Mutations in a minibinder against an SMI1/KNR4 family protein

Target, an SMI1/KNR4 family protein from Actinomycetes: MSSRLEKKGHDVPERNSWPVVLGLTIKAKLVLQERDLEDADDDTFPRFKLSPEELHALESELGEPFPQEFRDFLLHANGWEGVYYDLDLFGSPELQGAGRWRIAQELLDVYTSEGVMERLDLDPRGVIPVAAGDGNDLVLLIRRGWKHEGEVSWILGGEEFIRAEDYKDFVEFIMSQLQL

Starting binder: MTPLEEALEYYEELKNKNKDGKLFRIVSSLLFIYKEVKKIGDEELIDVMEDIFEYVEKKVKEDRKEQAKQ

Modelled complex:
């Protein structure tokens, strides 16, 4: 079967695959920590991945599939506590209400009431928290079917610090910041 | 025995005993990522991933000793 597909955005550089992104992020954390193996923290490594079946069950519970790159993240790593300072990348436990989920929802409510979401052209119903820290960090994934689907907004102190085109770009940004 | 070989044996031992735990899950994640990086064939990252197992080697050896008592 011949498949001559027109490419949108020709000349887009090839991106790292998820294993490469995760491996390089682990290495960056190890370099920064300069830690003895006896003192390696849990935050050096991501959590073990979901199976495809576990991911489907999670999506069914939440009502619809995630955007593709977040799905692919979960198939390689089921979250990552403390990936960047105190920032936790959510996996299935958080998405089901554990860990920092409640704090993230409360912060989303605050940002909604303060007009942050309106300023960013985001609907609070069309996002899902996918990362949070101890402070005012909130990371939102725009859901399938909404304007800006698949983008990731990292809001810090009521201001958008970065808008990534998808979850992989968001994690690659973290990787790049750890390499500084 | 290299740190990678130690991690592989640890993984297989606990898997065969149907055991779980924090360290086992970390090693499982590292082995999965390593195997996927090997499929890609990125030689430099393969070397990096093999070295990463040095960071868990002592804990793996300690847990293997503890498992052997059971």
């Amino acid at each position: 079967m011949s498949s001559r597909l027109e490419k949108k955005g020709h000349d887009v550089p090839e991106r790292n695959s998820w294993p490469v992104v995760l491996g390089l992020t682990i290495k960056a954390k190890l370099v920064l920590q300069e830690r003895d193996l006896e003192d390696a923290d849990d935050d050096t490594f991501p959590r073990f991945k979901l199976s495809p079946e576990e991911l489907h069950a999670l999506e069914s519970e939440l009502g619809e599939p995630f955007p593709q790159e977040f799905r692919d993240f979960l198939l390689h790593a089921n979250g990552w506590e403390g990936v960047y300072y105190d920032l936790d990348l959510f996996g299935s436990p958080e998405l089901q209400g554990a860990g920092r989920w409640r704090i993230a929802q409360e912060l989303l409510d605050v940002y909604t009431s303060e007009g942050v979401m309106e300023r960013l052209d985001l609907d609070p119903r069309g996002v899902i928290p996918v990362a949070a820290g101890d402070g005012n960090d909130l990371v939102l994934l725009i859901r399938r079917g909404w304007k800006h689907e698949g983008e990731v907004s990292w809001i810090l102190g009521g201001e958008e610090f970065i808008r990534a085109e998808d979850y992989k770009d968001f994690v690659e940004f973290i990787m790049s910041q750890l390499q500084l | 025995m290299t740190p990678l070989e130690e991690a592989l044996e640890y993984y297989e031992e606990l898997k065969n005993k149907n055991k779980d735990g924090k360290l086992f899950r970390i090693v499982s994640s590292l082995l999965f990522i390593y195997k996927e990086v090997k499929k890609i064939g990125d030689e430099e990252l393969i070397d990096v991933m093999e070295d990463i197992f040095e960071y868990v080697e002592k804990k793996v050896k300690e847990d293997r000793k503890e498992q052997a008592k059971q």

All structures here are computer models, and every effect on binding is predicted from the modelled interface rather than measured.

1. The binder mutations K19->P and K22->E are predicted to weaken binding greatly relative to the starting design, which is the initial reference. K22, in binder helix 2, forms a salt bridge with target D42; glutamate loses this contact and may repel the aspartate. Loop position 19 has no stable target contact with either residue, although proline could constrain the backbone. Binder S29 gains a hydrogen bond to the backbone of target P46, but binder Y55 and K59 lose their contacts with target L37 and A40.

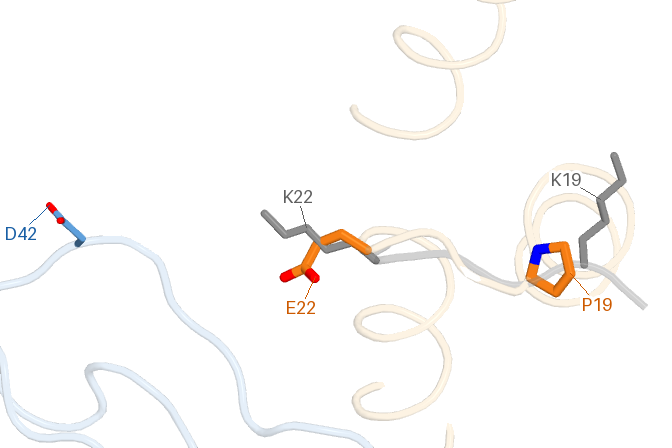
K22->E and K19->P are shown with target D42, with old side chains in gray, new ones in orange and target residues in blue. Dashes in these pictures mark polar contacts in a single prediction; some don't hold up in repeat predictions, and the text doesn't count them.

2. With E36->R and V56->S, predicted binding is much weaker, and the complex has no reliable model. In the reference, E36 in helix 2 rests against target P19, and V56 in helix 3 against target F45. Arginine reverses the charge at the first site and serine puts a small polar group at the second, hydrophobic one. Either could be responsible.

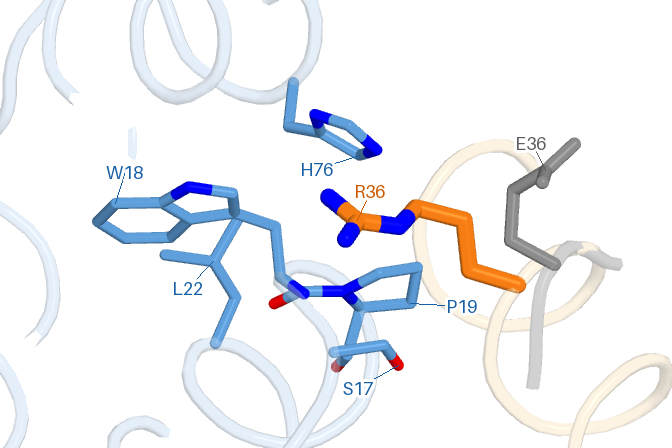
E36->R is overlaid on the reference pose, with target S17, W18, P19, L22 and H76.

3. The candidate carrying S28->Y and V37->L is predicted to weaken binding. Both positions lie in helix 2. Y28 meets target F48 as serine does, while L37 keeps the valine's contact with target P19 and also reaches target V20. The contacts do not explain the decline, though larger side chains may fit less well here.

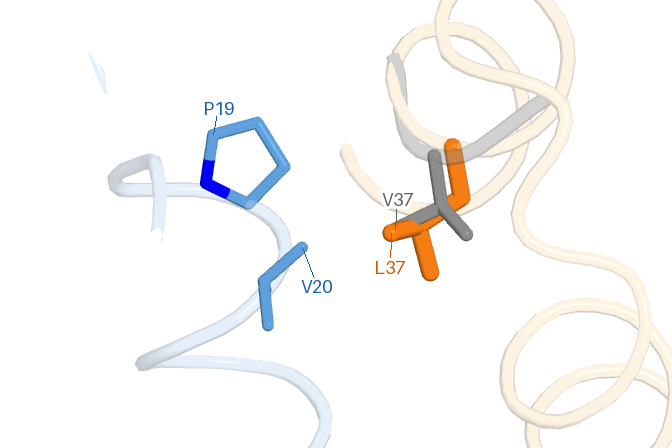
V37->L is shown with target P19 and V20.

4. Combining E36->L with L45->A weakens predicted binding sharply. No dependable pose emerges, so the new contacts are unknown. Leucine removes the charge from the binder residue beside target P19, and alanine shortens a helix 3 side chain that lies across target V20, G23 and L24. This is another setback involving E36, but the two effects cannot be separated.

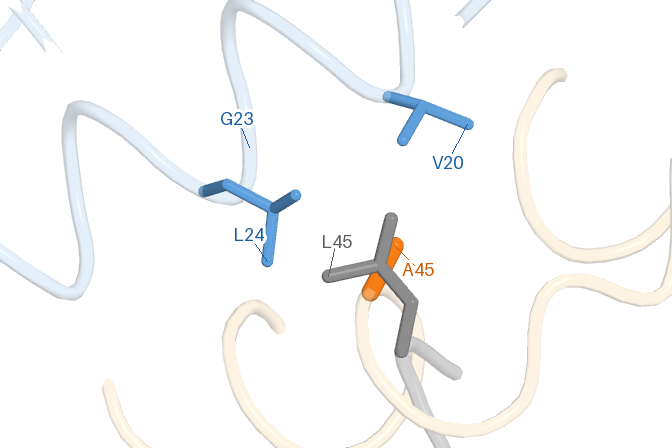
L45->A is superimposed on the reference pose, with target V20, G23 and L24.

5. The binder mutations L30->M and V48->I are expected to weaken binding. In helix 2, the longer methionine keeps the leucine's contact with target F45 and adds target I26 and P46. In helix 3, I48 lies against target K27, as valine does. Binder Y55 loses target L37, perhaps because the extra bulk shifts helix 3. Touching more target residues evidently does not ensure a better prediction.

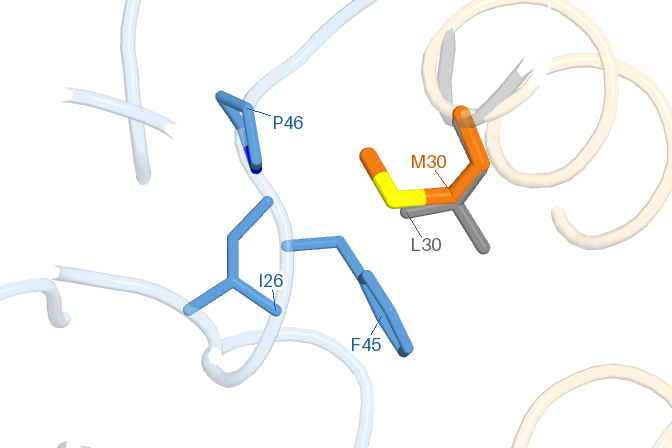
L30->M is shown with target I26, F45 and P46.

6. For E54->Q and K59->H, both in helix 3, the prediction is weaker binding. Binder K59 hydrogen-bonds to the backbone of target A40, whereas the shorter, mostly neutral histidine only grazes target D39. Q54 loses the glutamate's marginal contact with target L37. The missing hydrogen bond is the more plausible cause, although it is not tested alone.

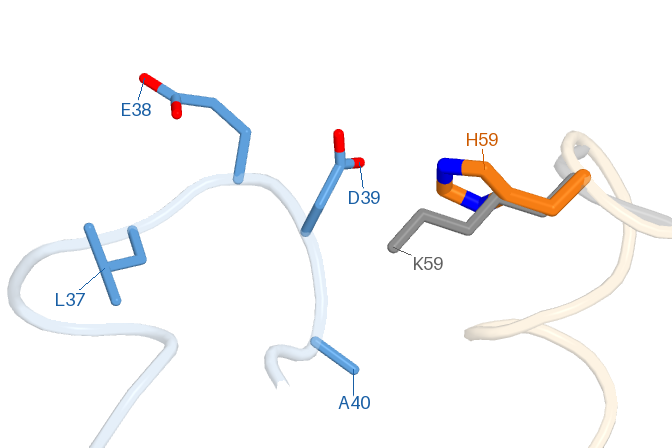
K59->H is shown with target L37, E38, D39 and A40.

7. Together, L30->K and E36->L are predicted to weaken binding severely, leaving the binder without a well-defined placement. Binder L30 sits against target F45 in the reference, and a lysine there could bury a charge in a nonpolar patch. The glutamate beside target P19 is also replaced, so the lysine need not be the cause.

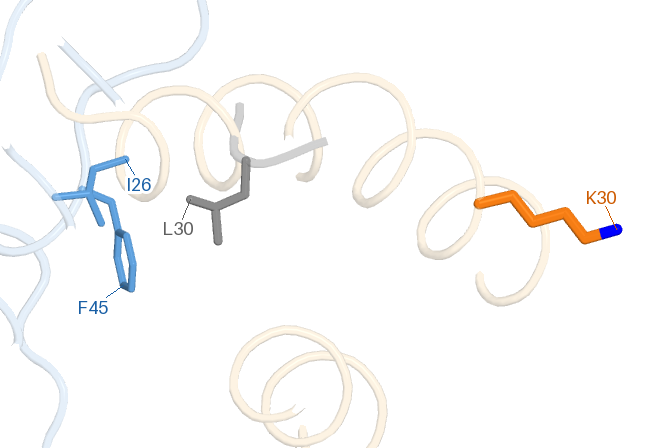
L30->K is overlaid on the reference pose, with target I26 and F45.

8. Predicted binding weakens greatly with E36->Y and Y55->F, and again no reliable complex is obtained. Y55, in binder helix 3, contacts target L30 and L37, and phenylalanine keeps its ring while dropping the hydroxyl. Exchanging glutamate for a bulky aromatic beside target P19 is the more drastic change, which adds to the suspicion that position 36 is sensitive.

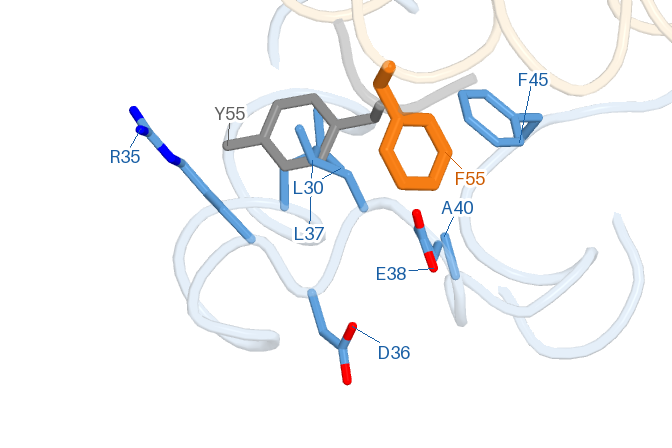
Y55->F is shown with target L30, R35, D36, L37, E38, A40 and F45.

9. The pair R25->Q and Y55->H is predicted to strengthen binding. Binder H55 keeps the contact with target L30, gives up target L37 and forms a backbone-to-backbone hydrogen bond with target A40. The smaller ring may let helix 3 settle nearer this target loop. In helix 2, Q25 only brushes target F48, as arginine does, and binder I26 gains a contact with target D42. Neither mutation can be credited alone, and both carry forward in the new reference.

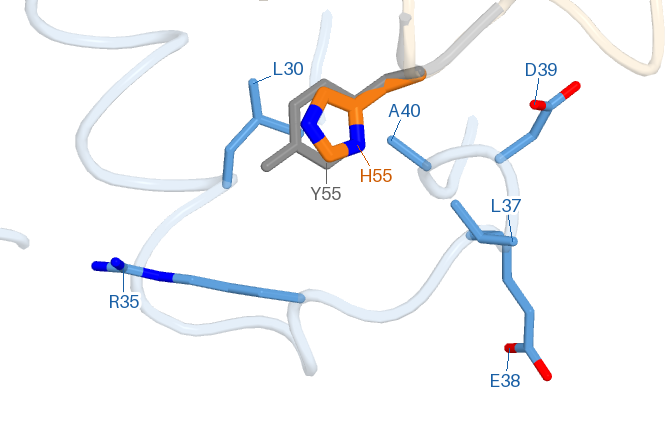
Y55->H is shown with target L30, R35, L37, E38, D39 and A40.

10. Introducing F32->L and I33->L into helix 2 is predicted to weaken binding substantially. Binder F32 spans target K49 and H76; leucine keeps K49 but meets F48 in place of H76. L33 retains the isoleucine's partners, target P19 and L22. Helix 3 gains contacts, including a salt bridge from binder D51 to target K27, while binder I26 and K59 lose a contact and a salt bridge, respectively, with target D42. The flat ring and the branched isoleucine may help set how the binder sits.

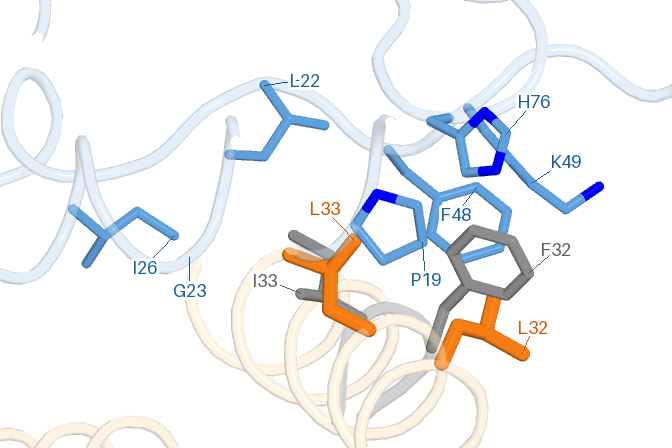
I33->L and F32->L are shown with target P19, L22, G23, I26, F48, K49 and H76.

11. Much weaker binding is predicted for I52->V with E57->Y, both in helix 3. Binder I52 fits against target I26 and L30, whereas the shorter valine touches target F45 instead. Y57 loses the glutamate's faint contact with target D39. Binder I33, H55 and V56 also lose target P19, L30 and F45, respectively. New hydrogen bonds to the backbone of target P46 and F48 and a salt bridge to target K27 apparently cannot offset the disturbed hydrophobic packing.

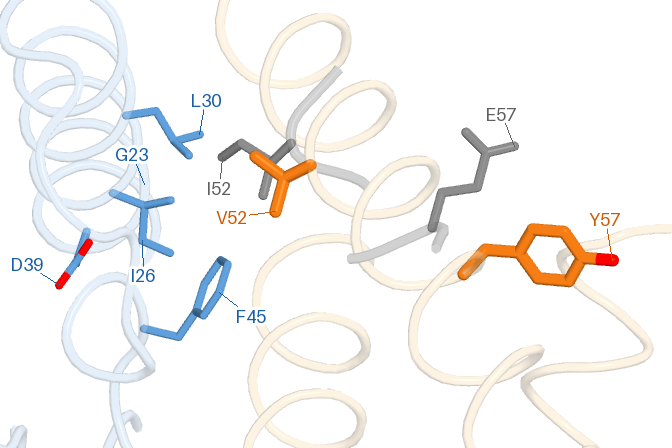
I52->V and E57->Y are shown with target G23, I26, L30, D39 and F45.

12. The mutations K22->L and E36->R weaken predicted binding greatly, and the binder's position becomes uncertain. Leucine cannot make the lysine's salt bridge with target D42, and arginine again reverses the charge beside target P19. Arginine, leucine and tyrosine at binder position 36 all accompany the loss of a reliable pose, though always alongside another mutation.

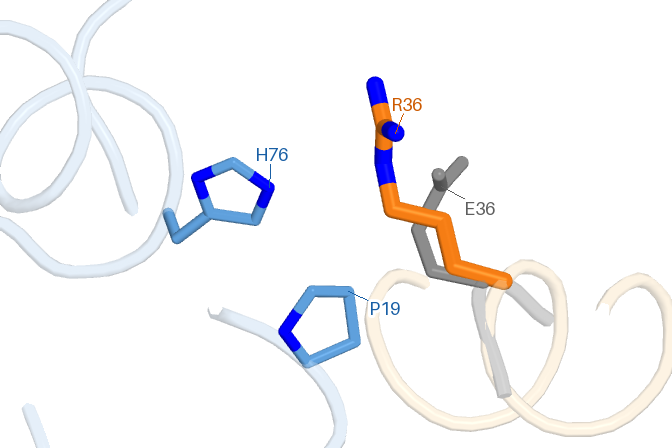
E36->R is superimposed on the reference pose, with target P19 and H76.

13. With S29->E and L45->G, the candidate is predicted to strengthen binding. In helix 2, serine contacts only target F48, while glutamate extends along target P46, R47 and F48 and hydrogen-bonds to the backbone of K49. Its length and charge plausibly suit this basic loop. G45 gives up the leucine's contacts with target V20 and L24, but binder V37 and D42 now reach V20, and binder V48 reaches target G23, as though the freed space allows a closer approach. Binder I26 and K59 lose their interactions with target D42. Both mutations enter the reference, their separate contributions unknown. The result suggests that E36->L, more than the shortening of L45, accounts for candidate 4.

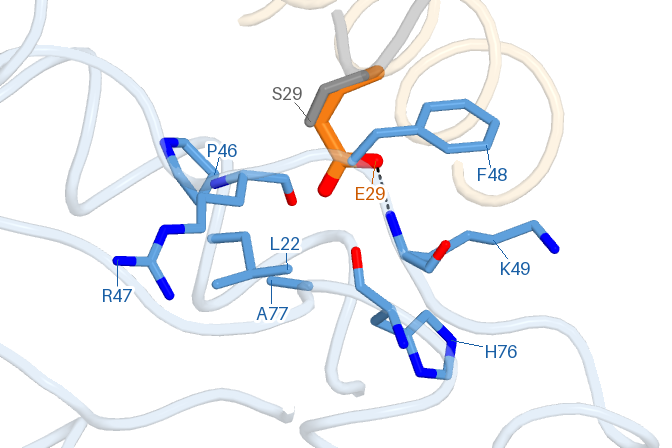
S29->E is shown with target L22, P46, R47, F48, K49, H76 and A77.

14. The mutations L4->A and L8->E leave predicted binding essentially unchanged. Both lie in binder helix 1 and make no lasting target contact before or after, which probably explains the tolerance. The reference is retained.

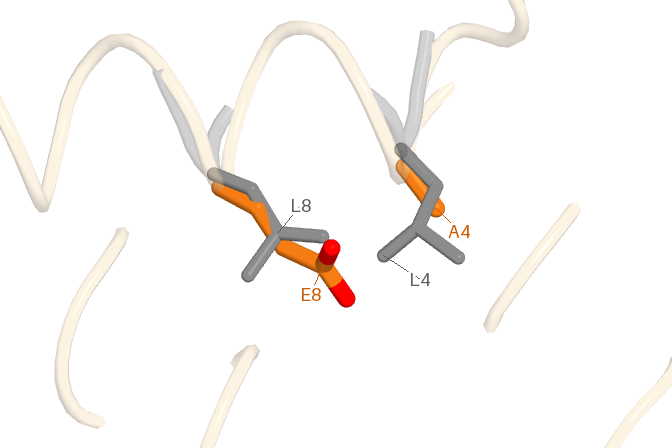
L4->A and L8->E are shown, with no target residue near enough to be drawn.

15. The binder mutations D42->N and V48->A are predicted to weaken binding markedly. In a binder loop, N42 keeps the aspartate's contact with target V20. V48 covers target G23, L24 and K27, but alanine reaches only K27. Binder E44 picks up target L24, and binder D51 and I52 pack against K27. Further along helix 3, V56 loses target F45 and K59 loses its hydrogen bond to target A40, suggesting that the helix shifts.

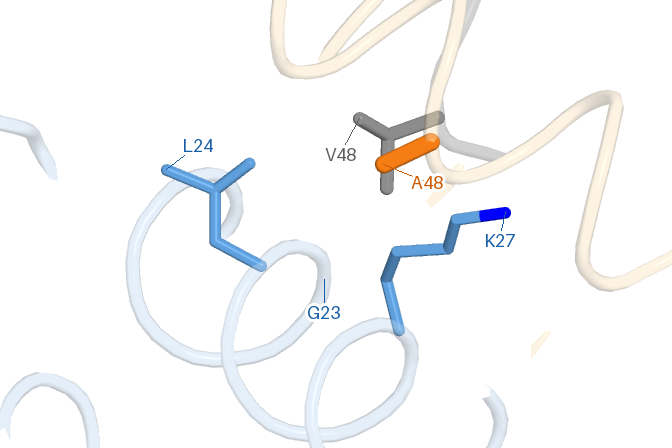
V48->A is shown with target G23, L24 and K27.

16. Pairing V48->A with Q67->M has little effect on predicted binding, and the reference stands. A48 again keeps only target K27, and binder E44, D51 and I52 make the same nearby gains. Position 67, near the end of helix 3, has no stable target contact with either residue. Here V56 and K59 keep their contacts, so the alanine alone seems insufficient to explain candidate 15.

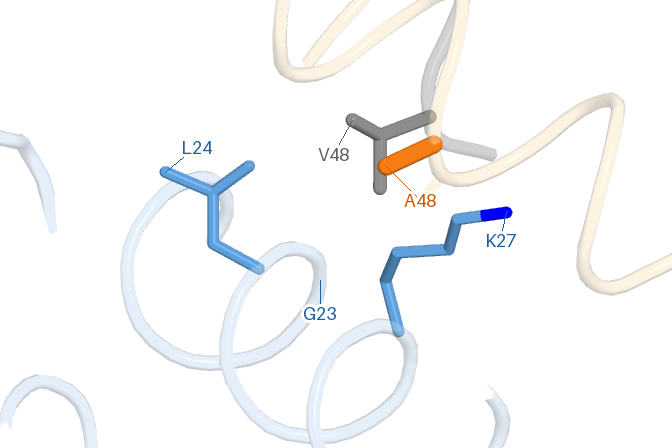
V48->A is shown with target G23, L24 and K27.

17. For the binder mutations N16->E and D42->N, predicted binding is about the same, and neither is kept. Position 16 in helix 1 makes no persistent target contact. N42 still touches target V20, and binder E44 gains target L24. Since D42->N and V48->A are each tolerated with other partners, the drop in candidate 15 may arise from their combination.

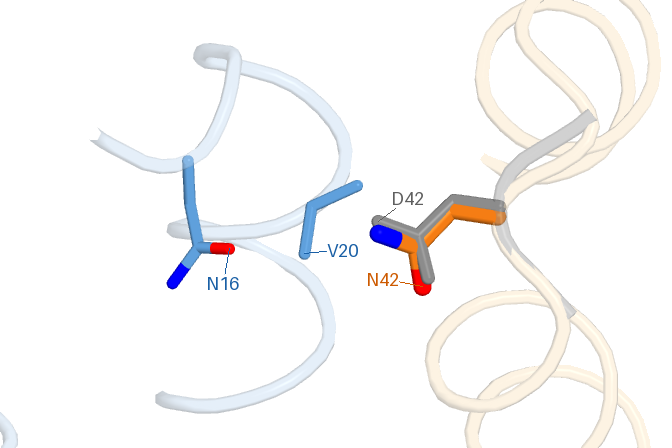
D42->N is shown with target N16 and V20.

18. Combining binder L30->M with V48->A produces no clear change in predicted binding. M30 again contacts target I26, F45 and P46, and A48 only target K27. Binder D51 packs against K27, while binder E29 loses target P46. The tolerance of methionine here hints that V48->I is the problem in candidate 5, although the references differ. Neither mutation is carried forward.

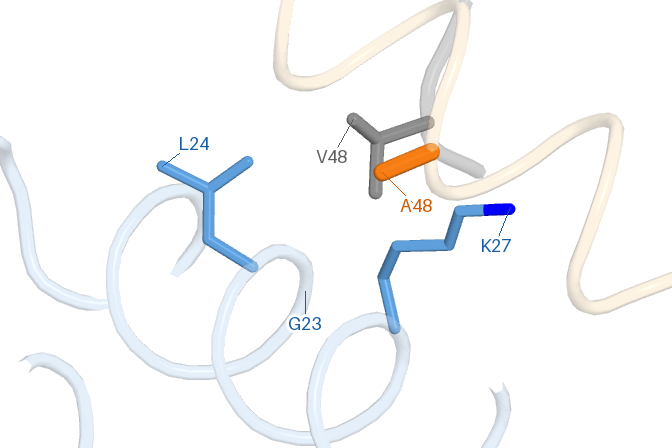
V48->A is shown with target G23, L24 and K27.

The best design is candidate 13, which carries R25->Q, S29->E, L45->G and Y55->H. It has a confidently modelled interface and is predicted to bind much more strongly than the starting design.

Final binder: MTPLEEALEYYEELKNKNKDGKLFQIVSELLFIYKEVKKIGDEEGIDVMEDIFEHVEKKVKEDRKEQAKQ

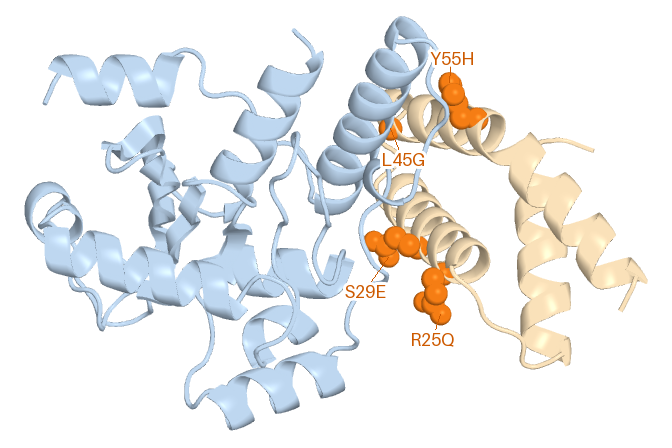
The final complex shows the target in pale blue and the binder in pale orange, with side chains that differ from the start as orange spheres.

Against this target, the predictions favor a hydrophobic face built from binder helices 2 and 3. Binder I33, V37 and I40 gather around target P19, binder I26, L30 and V56 meet target F45, and binder F32 lays its ring against target K49 and H76. Binder V48 and I52 cover the target helix from G23 to L30. Position 52 appears to need the reach of isoleucine, while position 48 can tolerate alanine.

Around this face, the predictions favor lysine at binder position 22 for target D42, lysine at 59 for the backbone of target A40, and glutamate at 36 beside target P19. Binder D51 adds a salt bridge to target K27. Glutamate at 29 along the target's P46–K49 loop is favored together with glycine at 45, as is histidine at 55 against target L30 together with glutamine at 25. The tested helix 1 positions appear to matter little.

The predictions argue against replacing binder E36 or K22, enlarging positions 28 and 37 together, putting leucine at both 32 and 33, and combining D42->N with V48->A. Because all mutations are tested in pairs, preferences at individual positions remain inferences.